Substitutions in a minibinder against an ester cyclase

The binder covers a largely hydrophobic surface of an ester cyclase from the Terrabacteria group. Leucines and a tryptophan from the target's helices form part of it, bordered by loops, a few charged residues and the C-terminal tail.

Target sequence, possibly one domain of the protein: MVSDLDAAHHELSLSTPTPRRHAMSSTQELKARARRLAEEVFGQGDLAVADELVSADYAHNVPGDQPTPGLAGLKEWVTLMHRTFPDFHVIVEDEIAEGDRVVQRLTTRGTHQGELLGVPPTGKKVSIPVIEINRVGPDGKFVEHWSSVDLLGLLQQLGALPTELSAQA

Starting binder, 75 residues: SSRERQIRRIERILRYIDRALEILERIRERLRERSANGDDDDGAAELWMVSDAEAVLEELKDRFEQRLRALRAQQ

The predicted pose of the binder on its target:
């Protein structure tokens, strides 16, 4: 026999809908935040949005020489990209989220108008694929990333590296 | 043979990797000179770009060298 407490709990559950914000916010909100990071921060150079989306202690998971730690390093990268490529923009090609992680397949584009890596402006248009993984922390900000950026392809498109082995010394 | 063709292909890939690493080292040297002249407000980001490309090439080099050793040890 169901107790009066169990019957009351069941009736309350049926008459009080679960707020949709909770059901949508984990995955859909993570994707929406990651899209803003790609398009607004990196693509538009909006550093104020970076303050909103990214932890001050943002970890750059890279080998070798380290960028400036944290959010400051991200801002330095964004600033460099927009100085080098004033029309820099980002296309989000695919986006997959699960748990506290989002993976983005991106295309980044720009016209080479500023000095980069000692290469003076060439006027060449570049198109560079990127795979980016970001992890969100408990406060909803991104706390670390892993990247695969075709920097070798970038240098080849700028003429700083050969495109084939037949270019011998 | 098929194994000989694979060996030659890997050797060509390794030569490309070594040339690319040499070019990246010249870029790093240029960045160091810029920093010594006090013009380095973007230096850490550019050095990171070089390091990221070097890490990819060095990992590829290690993998292809291992594959090459395995092919040469067959027989």

Nothing here comes from a binding experiment: every structure and outcome is a prediction.

The binder has two helices joined by a loop. The first runs past target Leu117, Leu161, Pro162 and Leu165. The second sets Trp48 and Met49 against target Trp77 and its neighbours. Each trial makes substitutions in the reference, the best binder so far, which at first is the starting design.

Trial 1. With Ala20→Met, the modelled interface deteriorates. The alanine, in the first helix, only grazes target Leu161, and the methionine variant cannot be placed reliably on the target. There may be too little room for a long side chain here.

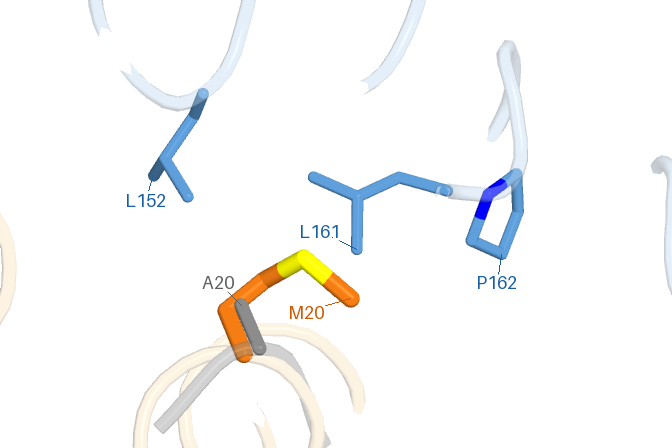
Ala20→Met near target Leu152, Leu161 and Pro162, with the old side chain gray, the new one orange and target residues blue. Here and below, any dashes link polar atoms that lie close in one sampled model; the text follows the consensus of the predictions, so the two can differ.

Trial 2. Ile13→Val and Arg30→Ile, both in the first helix, are together predicted to be damaging. Ile13 brushes target Leu165 and Arg30 brushes target Gly118. The variant's placement is uncertain, so its contacts cannot show which substitution matters.

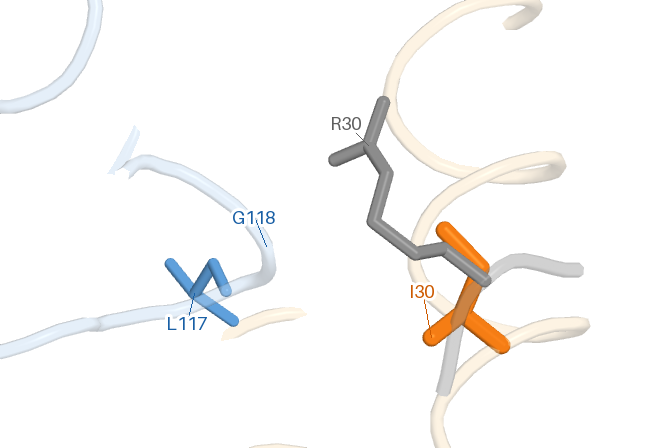
Arg30→Ile beside target Leu117 and Gly118.

Trial 3. Leu21→Gln comes with Ala53→Ile, and the modelled interface improves. Position 21 makes no lasting contact with either side chain. In the second helix, Ala53 reaches only target Leu152, whereas isoleucine meets Leu151, Leu152 and Leu155; binder Trp48 also gains target Leu151. Fuller coverage of this leucine cluster is a plausible explanation, though neither substitution is tested alone. Both enter the reference.

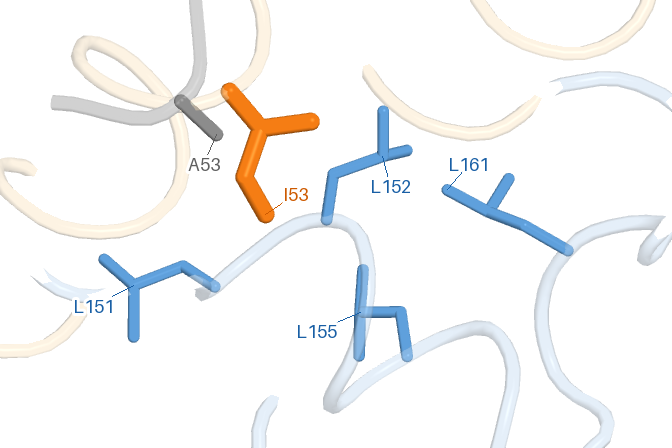
Ala53→Ile among target Leu151, Leu152, Leu155 and Leu161.

Trial 4. Leu57→Tyr is predicted to be severely damaging. Both side chains rest against target Leu152 from the second helix, but binder Tyr16 loses its contact with target Leu165. The larger, rigid ring may disturb how the neighbouring helix meets the target's tail. The reference keeps leucine.

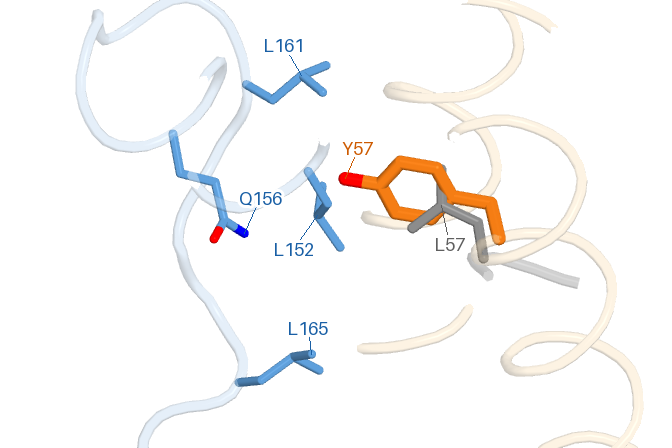
Leu57→Tyr with target Leu152, Gln156, Leu161 and Leu165.

Trial 5. Ile13→Val, now alone, is predicted to be tolerated, leaving the reference unchanged. Removing one carbon ends a faint contact with target Leu165 at no evident cost. This points toward Arg30→Ile as the problem in trial 2, although the reference has changed since then.

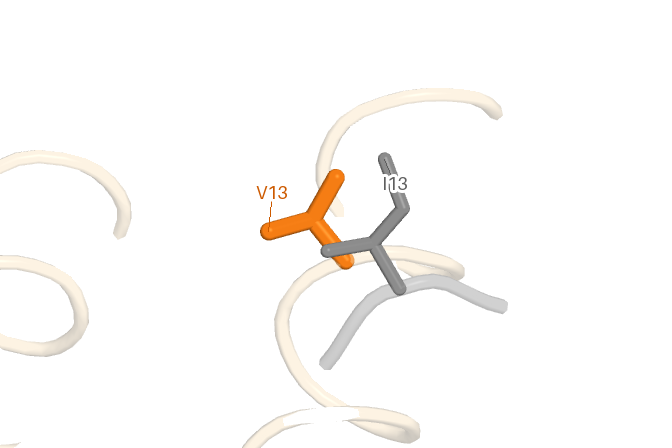
Ile13→Val, with no target residue near enough to draw.

Trial 6. After Trp48→Leu, the modelled interface deteriorates. The tryptophan spans target Val62, Pro67, Trp77 and Leu151, while leucine reaches only the first two. Binder Ala44 loses target Pro67 and binder Ser51 loses target Gly64, although binder Glu46 gains target Leu80. The broad indole ring seems to bridge the target's loop and helices in a way leucine cannot.

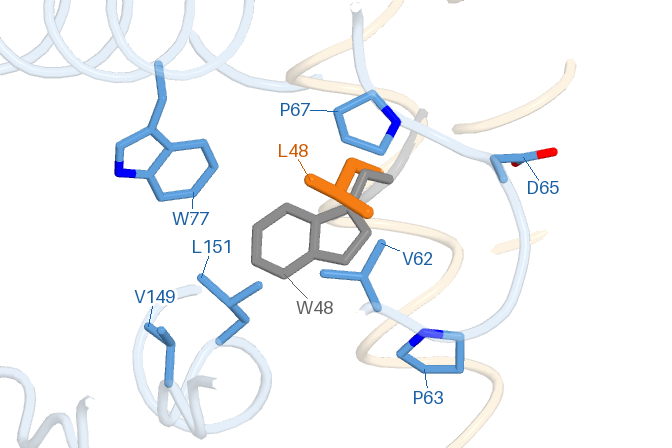
Trp48→Leu amid target Val62, Pro67, Trp77 and Leu151.

Trial 7. The combination of Arg9→Gln, Ile23→Leu and Arg67→Leu is predicted to be highly damaging. Of the original residues, only Ile23 holds a steady contact, with target Leu161, and the variant has no dependable bound arrangement. Side-chain shape at position 23 could matter, but so could the loss of two positive charges.

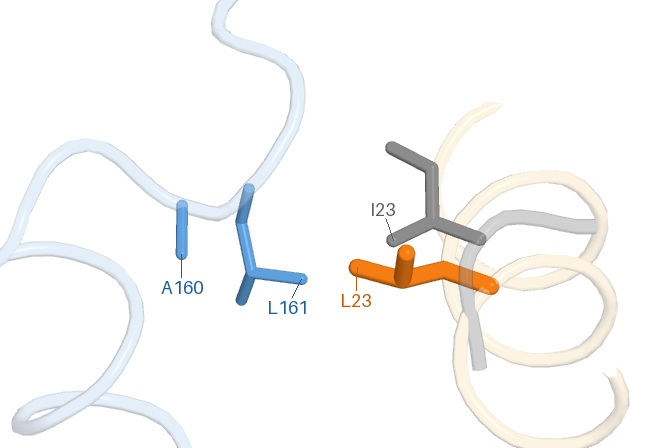
Ile23→Leu next to target Ala160 and Leu161.

Trial 8. With Arg30→Phe, Leu31→Thr and Arg67→Asn, the modelled interface deteriorates sharply. Arg30 and Leu31 both skim target Leu117, Arg30 also skims Gly118, and binder Arg67 stays clear. No trustworthy complex emerges. A rigid ring may fit this loop poorly, and threonine favors helices less than leucine, but the effects cannot be separated.

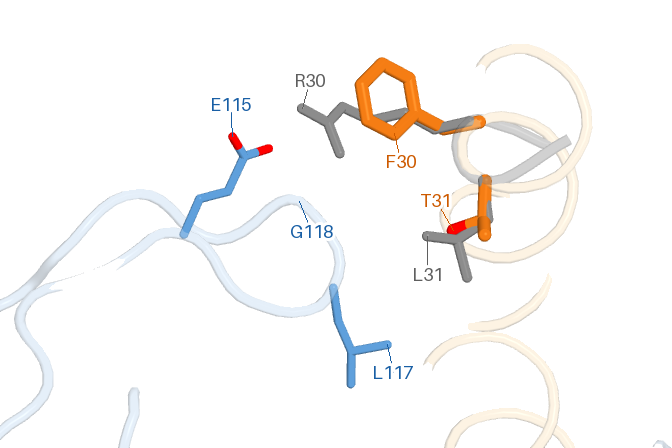
Arg30→Phe and Leu31→Thr, with the variant laid onto the earlier design's pose, near target Glu115, Leu117 and Gly118.

Trial 9. Glu25→Ala, Asn37→Ala and Arg67→Tyr are jointly predicted to be damaging. None of these helical positions engages the target consistently, before or after, so the contacts do not explain the result.

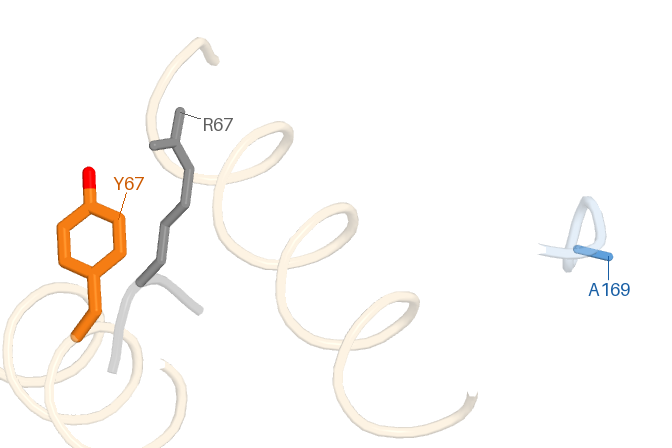
Arg67→Tyr near target Ala169.

Trial 10. Arg28→Asn, Ala44→Val and Asp52→Met leave the modelled interface about as good as before. Asn28 gives up the salt bridge to target Asp65, and Val44 keeps alanine's contact with target Pro67. Met52 adds target Val62 and Trp77 to the aspartate's contact with Leu151. Binder Ala45 and Glu46 gain target Leu80, and Ala45 also gains Glu76. However, binder Trp48 loses target Leu151, and binder Ile53 and Leu57 lose target Leu152. Gains and losses may cancel, and the reference stands.

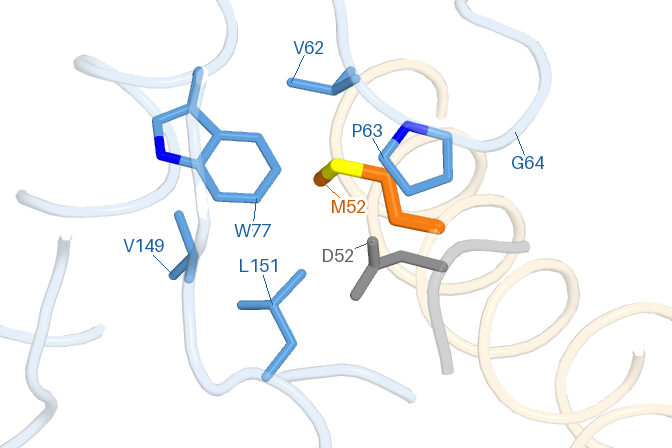
Asp52→Met with target Val62, Pro63, Trp77 and Leu151.

Trial 11. Ala20→Gly, Leu24→Phe and Glu46→Lys are predicted to be strongly damaging as a set. In the reference, Glu46 lies against target Leu117 and hydrogen-bonds to its backbone, while Ala20 and Leu24 lightly touch target Leu161 and Leu155, respectively. The variant's binding position is unresolved. Lysine cannot accept a hydrogen bond as glutamate does, glycine loosens helices and phenylalanine needs more space; any of these could contribute.

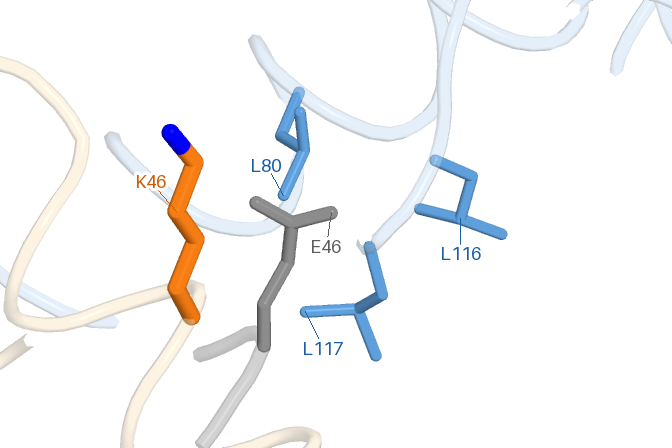
Glu46→Lys beside target Leu80, Leu116 and Leu117.

Trial 12. When Arg30→Met, Asp41→Pro and Asp52→Gln are combined, the modelled interface improves. Met30 settles against target Leu117 and Gly118, which arginine only skimmed. Being unbranched and flexible, it may fit there better than the isoleucine or phenylalanine tried earlier. Pro41, in the binder's loop, drops the aspartate's marginal contact with target Glu76. Gln52 keeps target Leu151 and adds a hydrogen bond to the backbone of target Pro63, for which its amide supplies a donor that aspartate lacks. Meanwhile, binder Ser51 loses target Gly64, and binder Glu54 comes close to the similarly charged target Asp65. The credit cannot be divided, and all three substitutions pass into the reference.

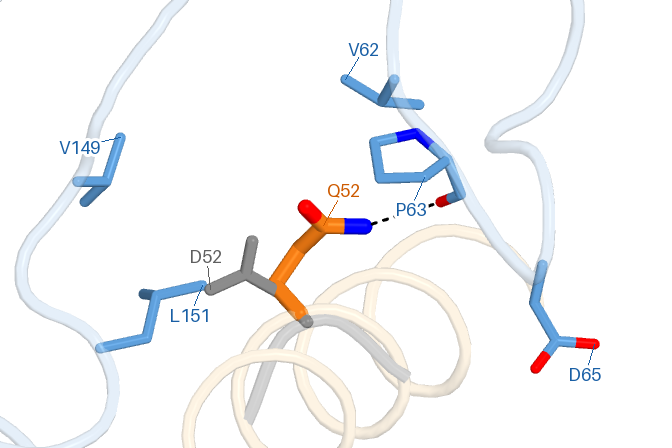
Asp52→Gln with target Val62, Pro63, Asp65 and Leu151.

Trial 13. Under Ile23→Pro, Leu47→Phe and Gln52→Ser, the modelled interface deteriorates greatly. Ile23 had contacted target Leu161, Leu47 had grazed Asp65, and Gln52 had reached Pro63 and Leu151. The variant cannot be positioned with any certainty. A proline in mid-helix is a natural suspect because it breaks backbone hydrogen bonding, though serine may also be too short to replace glutamine.

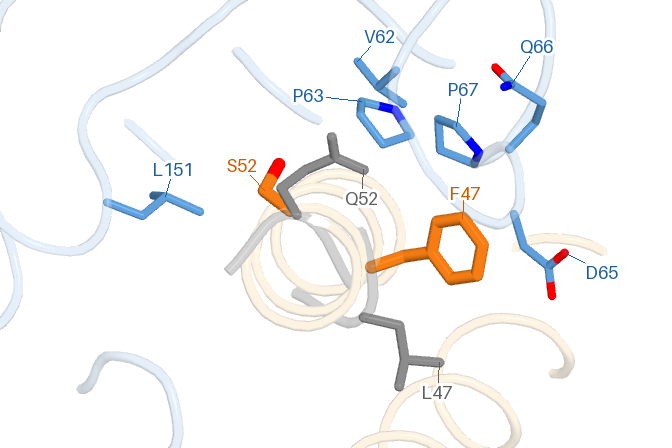
Gln52→Ser and Leu47→Phe near target Val62, Pro63, Asp65, Pro67 and Leu151.

Trial 14. Tyr16→Lys is predicted to be advantageous. In the current reference, this first-helix tyrosine makes only glancing contact with target Pro162 and Glu164. Lysine lies along target Pro162 and Leu165 and forms a salt bridge with Glu164. Binder Ala20 gains target Pro162, and binder Ser51 regains target Gly64. A hydrocarbon stem with a positive tip appears to match this partly nonpolar, partly acidic tail. Lys16 joins the reference.

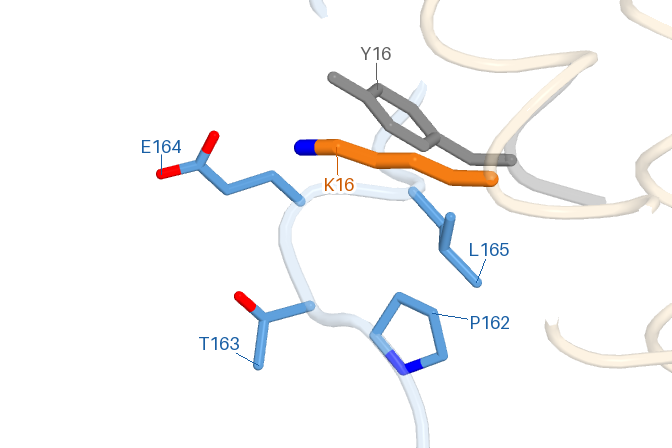
Tyr16→Lys alongside target Pro162, Thr163, Glu164 and Leu165.

Trial 15. Pairing Ile23→Tyr with Leu57→Ile is predicted to be damaging. Tyr23 keeps target Leu161, adds Ala160 and hydrogen-bonds to the backbone of Leu117, and binder Arg9 bonds to the backbone of target Gln168. But Ile57 retains only a weak touch on target Leu152, and binder Lys16, Ala20 and Ser51 lose target Leu165, Pro162 and Gly64, respectively. The new hydrogen bonds apparently fail to offset the looser fit, which either substitution could cause.

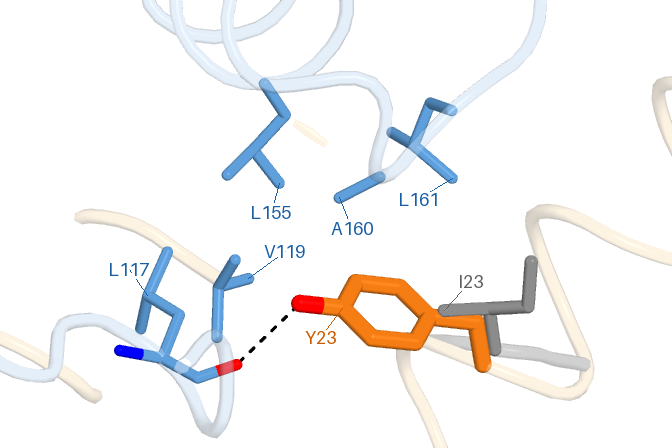
Ile23→Tyr with target Leu117, Leu155, Ala160 and Leu161.

Trial 16. With Ala20→Ser, Ala44→Ser and Gln66→Ala, the modelled interface deteriorates. Ala20 sits snugly against target Pro162, whereas serine only brushes Leu161, Pro162 and Leu165. Ser44 trades contact with target Pro67 for a hydrogen bond to Thr68, and binder Ser51 loses target Gly64. Binder position 66 stays off the interface. The two proline surfaces may prefer nonpolar partners, though no substitution is isolated.

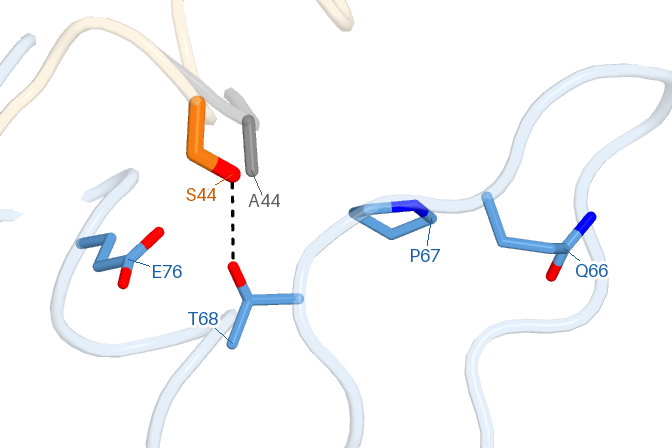
Ala44→Ser near target Gln66, Pro67, Thr68 and Glu76.

Trial 17. Ser51→Thr is predicted to be tolerated, and the reference retains serine. Serine touches target Gly64 and Asp65 and hydrogen-bonds to the Asp65 backbone. Threonine keeps Gly64 and bonds to the Asp65 side chain instead. Either small hydroxyl residue seems to suit this loop.

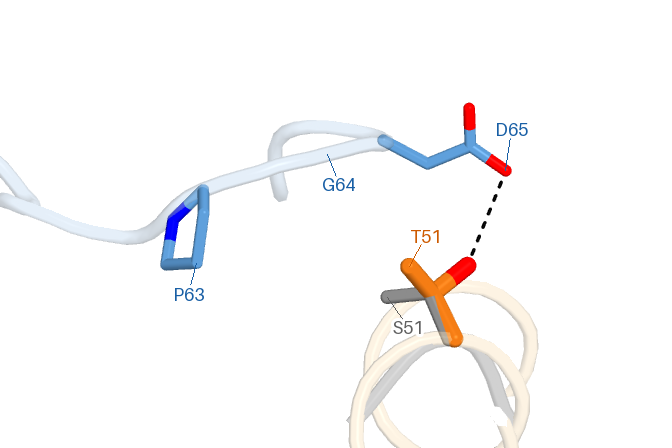
Ser51→Thr beside target Pro63, Gly64 and Asp65.

Trial 18. Ile10→Val leaves the modelled interface essentially level and is not carried forward. Neither side chain, early in the first helix, holds a contact with the target. Binder Arg9 and Ile13 gain target Ala167, and Ile13 also gains Leu165, but these additions along the tail bring no evident benefit.

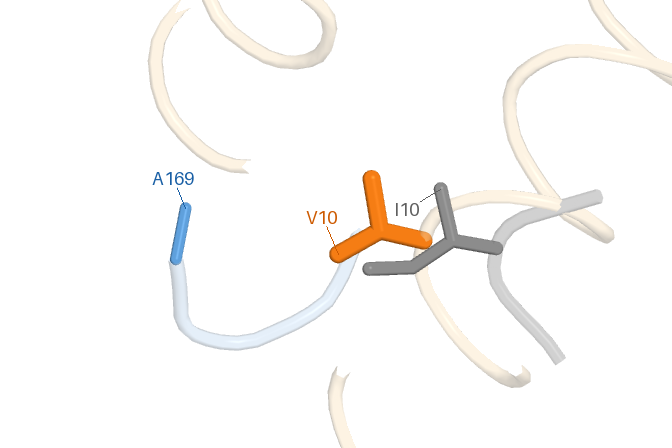
Ile10→Val near target Ala169.

The best design overall is the reference from trial 14, carrying Tyr16→Lys, Leu21→Gln, Arg30→Met, Asp41→Pro, Asp52→Gln and Ala53→Ile. Its modelled interface is much improved over the start and is predicted with confidence.

Final binder: SSRERQIRRIERILRKIDRAQEILERIREMLRERSANGDDPDGAAELWMVSQIEAVLEELKDRFEQRLRALRAQQ

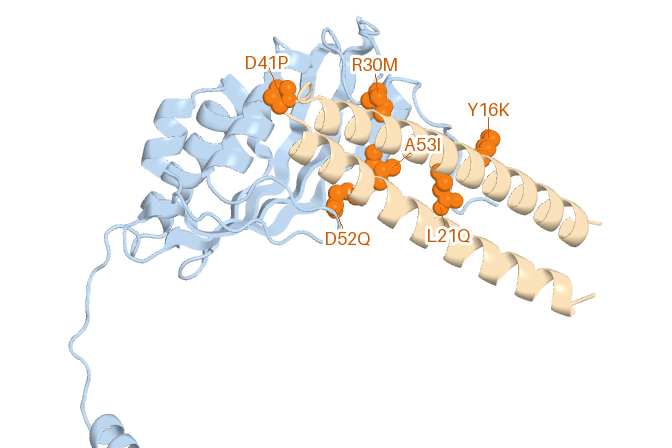
The whole final complex, with the target pale blue, the binder pale orange and side chains that differ from the start as orange spheres.

Against this target, the predictions favor a hydrophobic centre on the binder's second helix. Trp48 and Met49 cover target Trp77 and Leu151, with aliphatic Ile53 and Leu57 on the cluster around target Leu152. The target loop from Pro63 to Asp65 suits hydrogen-bonding partners: serine or threonine at binder position 51 and glutamine at 52.

On the first helix, they favor lysine at 16 for target Glu164, a small alanine at 20 against Pro162, isoleucine at 23 against Leu161, and Ile27 and flexible Met30 against Leu117. Binder Glu46 bonds to the backbone of that same leucine. Salt bridges join binder Arg28, Arg34 and Asp42 to target Asp65, Glu115 and Arg83, respectively, though none is tested alone. The support for Met30, Gln52 and Ile53 likewise comes only from combined substitutions.

The predictions argue most directly against leucine at 48, methionine at 20 and tyrosine at 57. Every trial replacing Ile23 or Arg67 also fares poorly, but always with other substitutions present. Added contacts are not enough in themselves: the favored designs gain them while keeping the hydrophobic centre in place.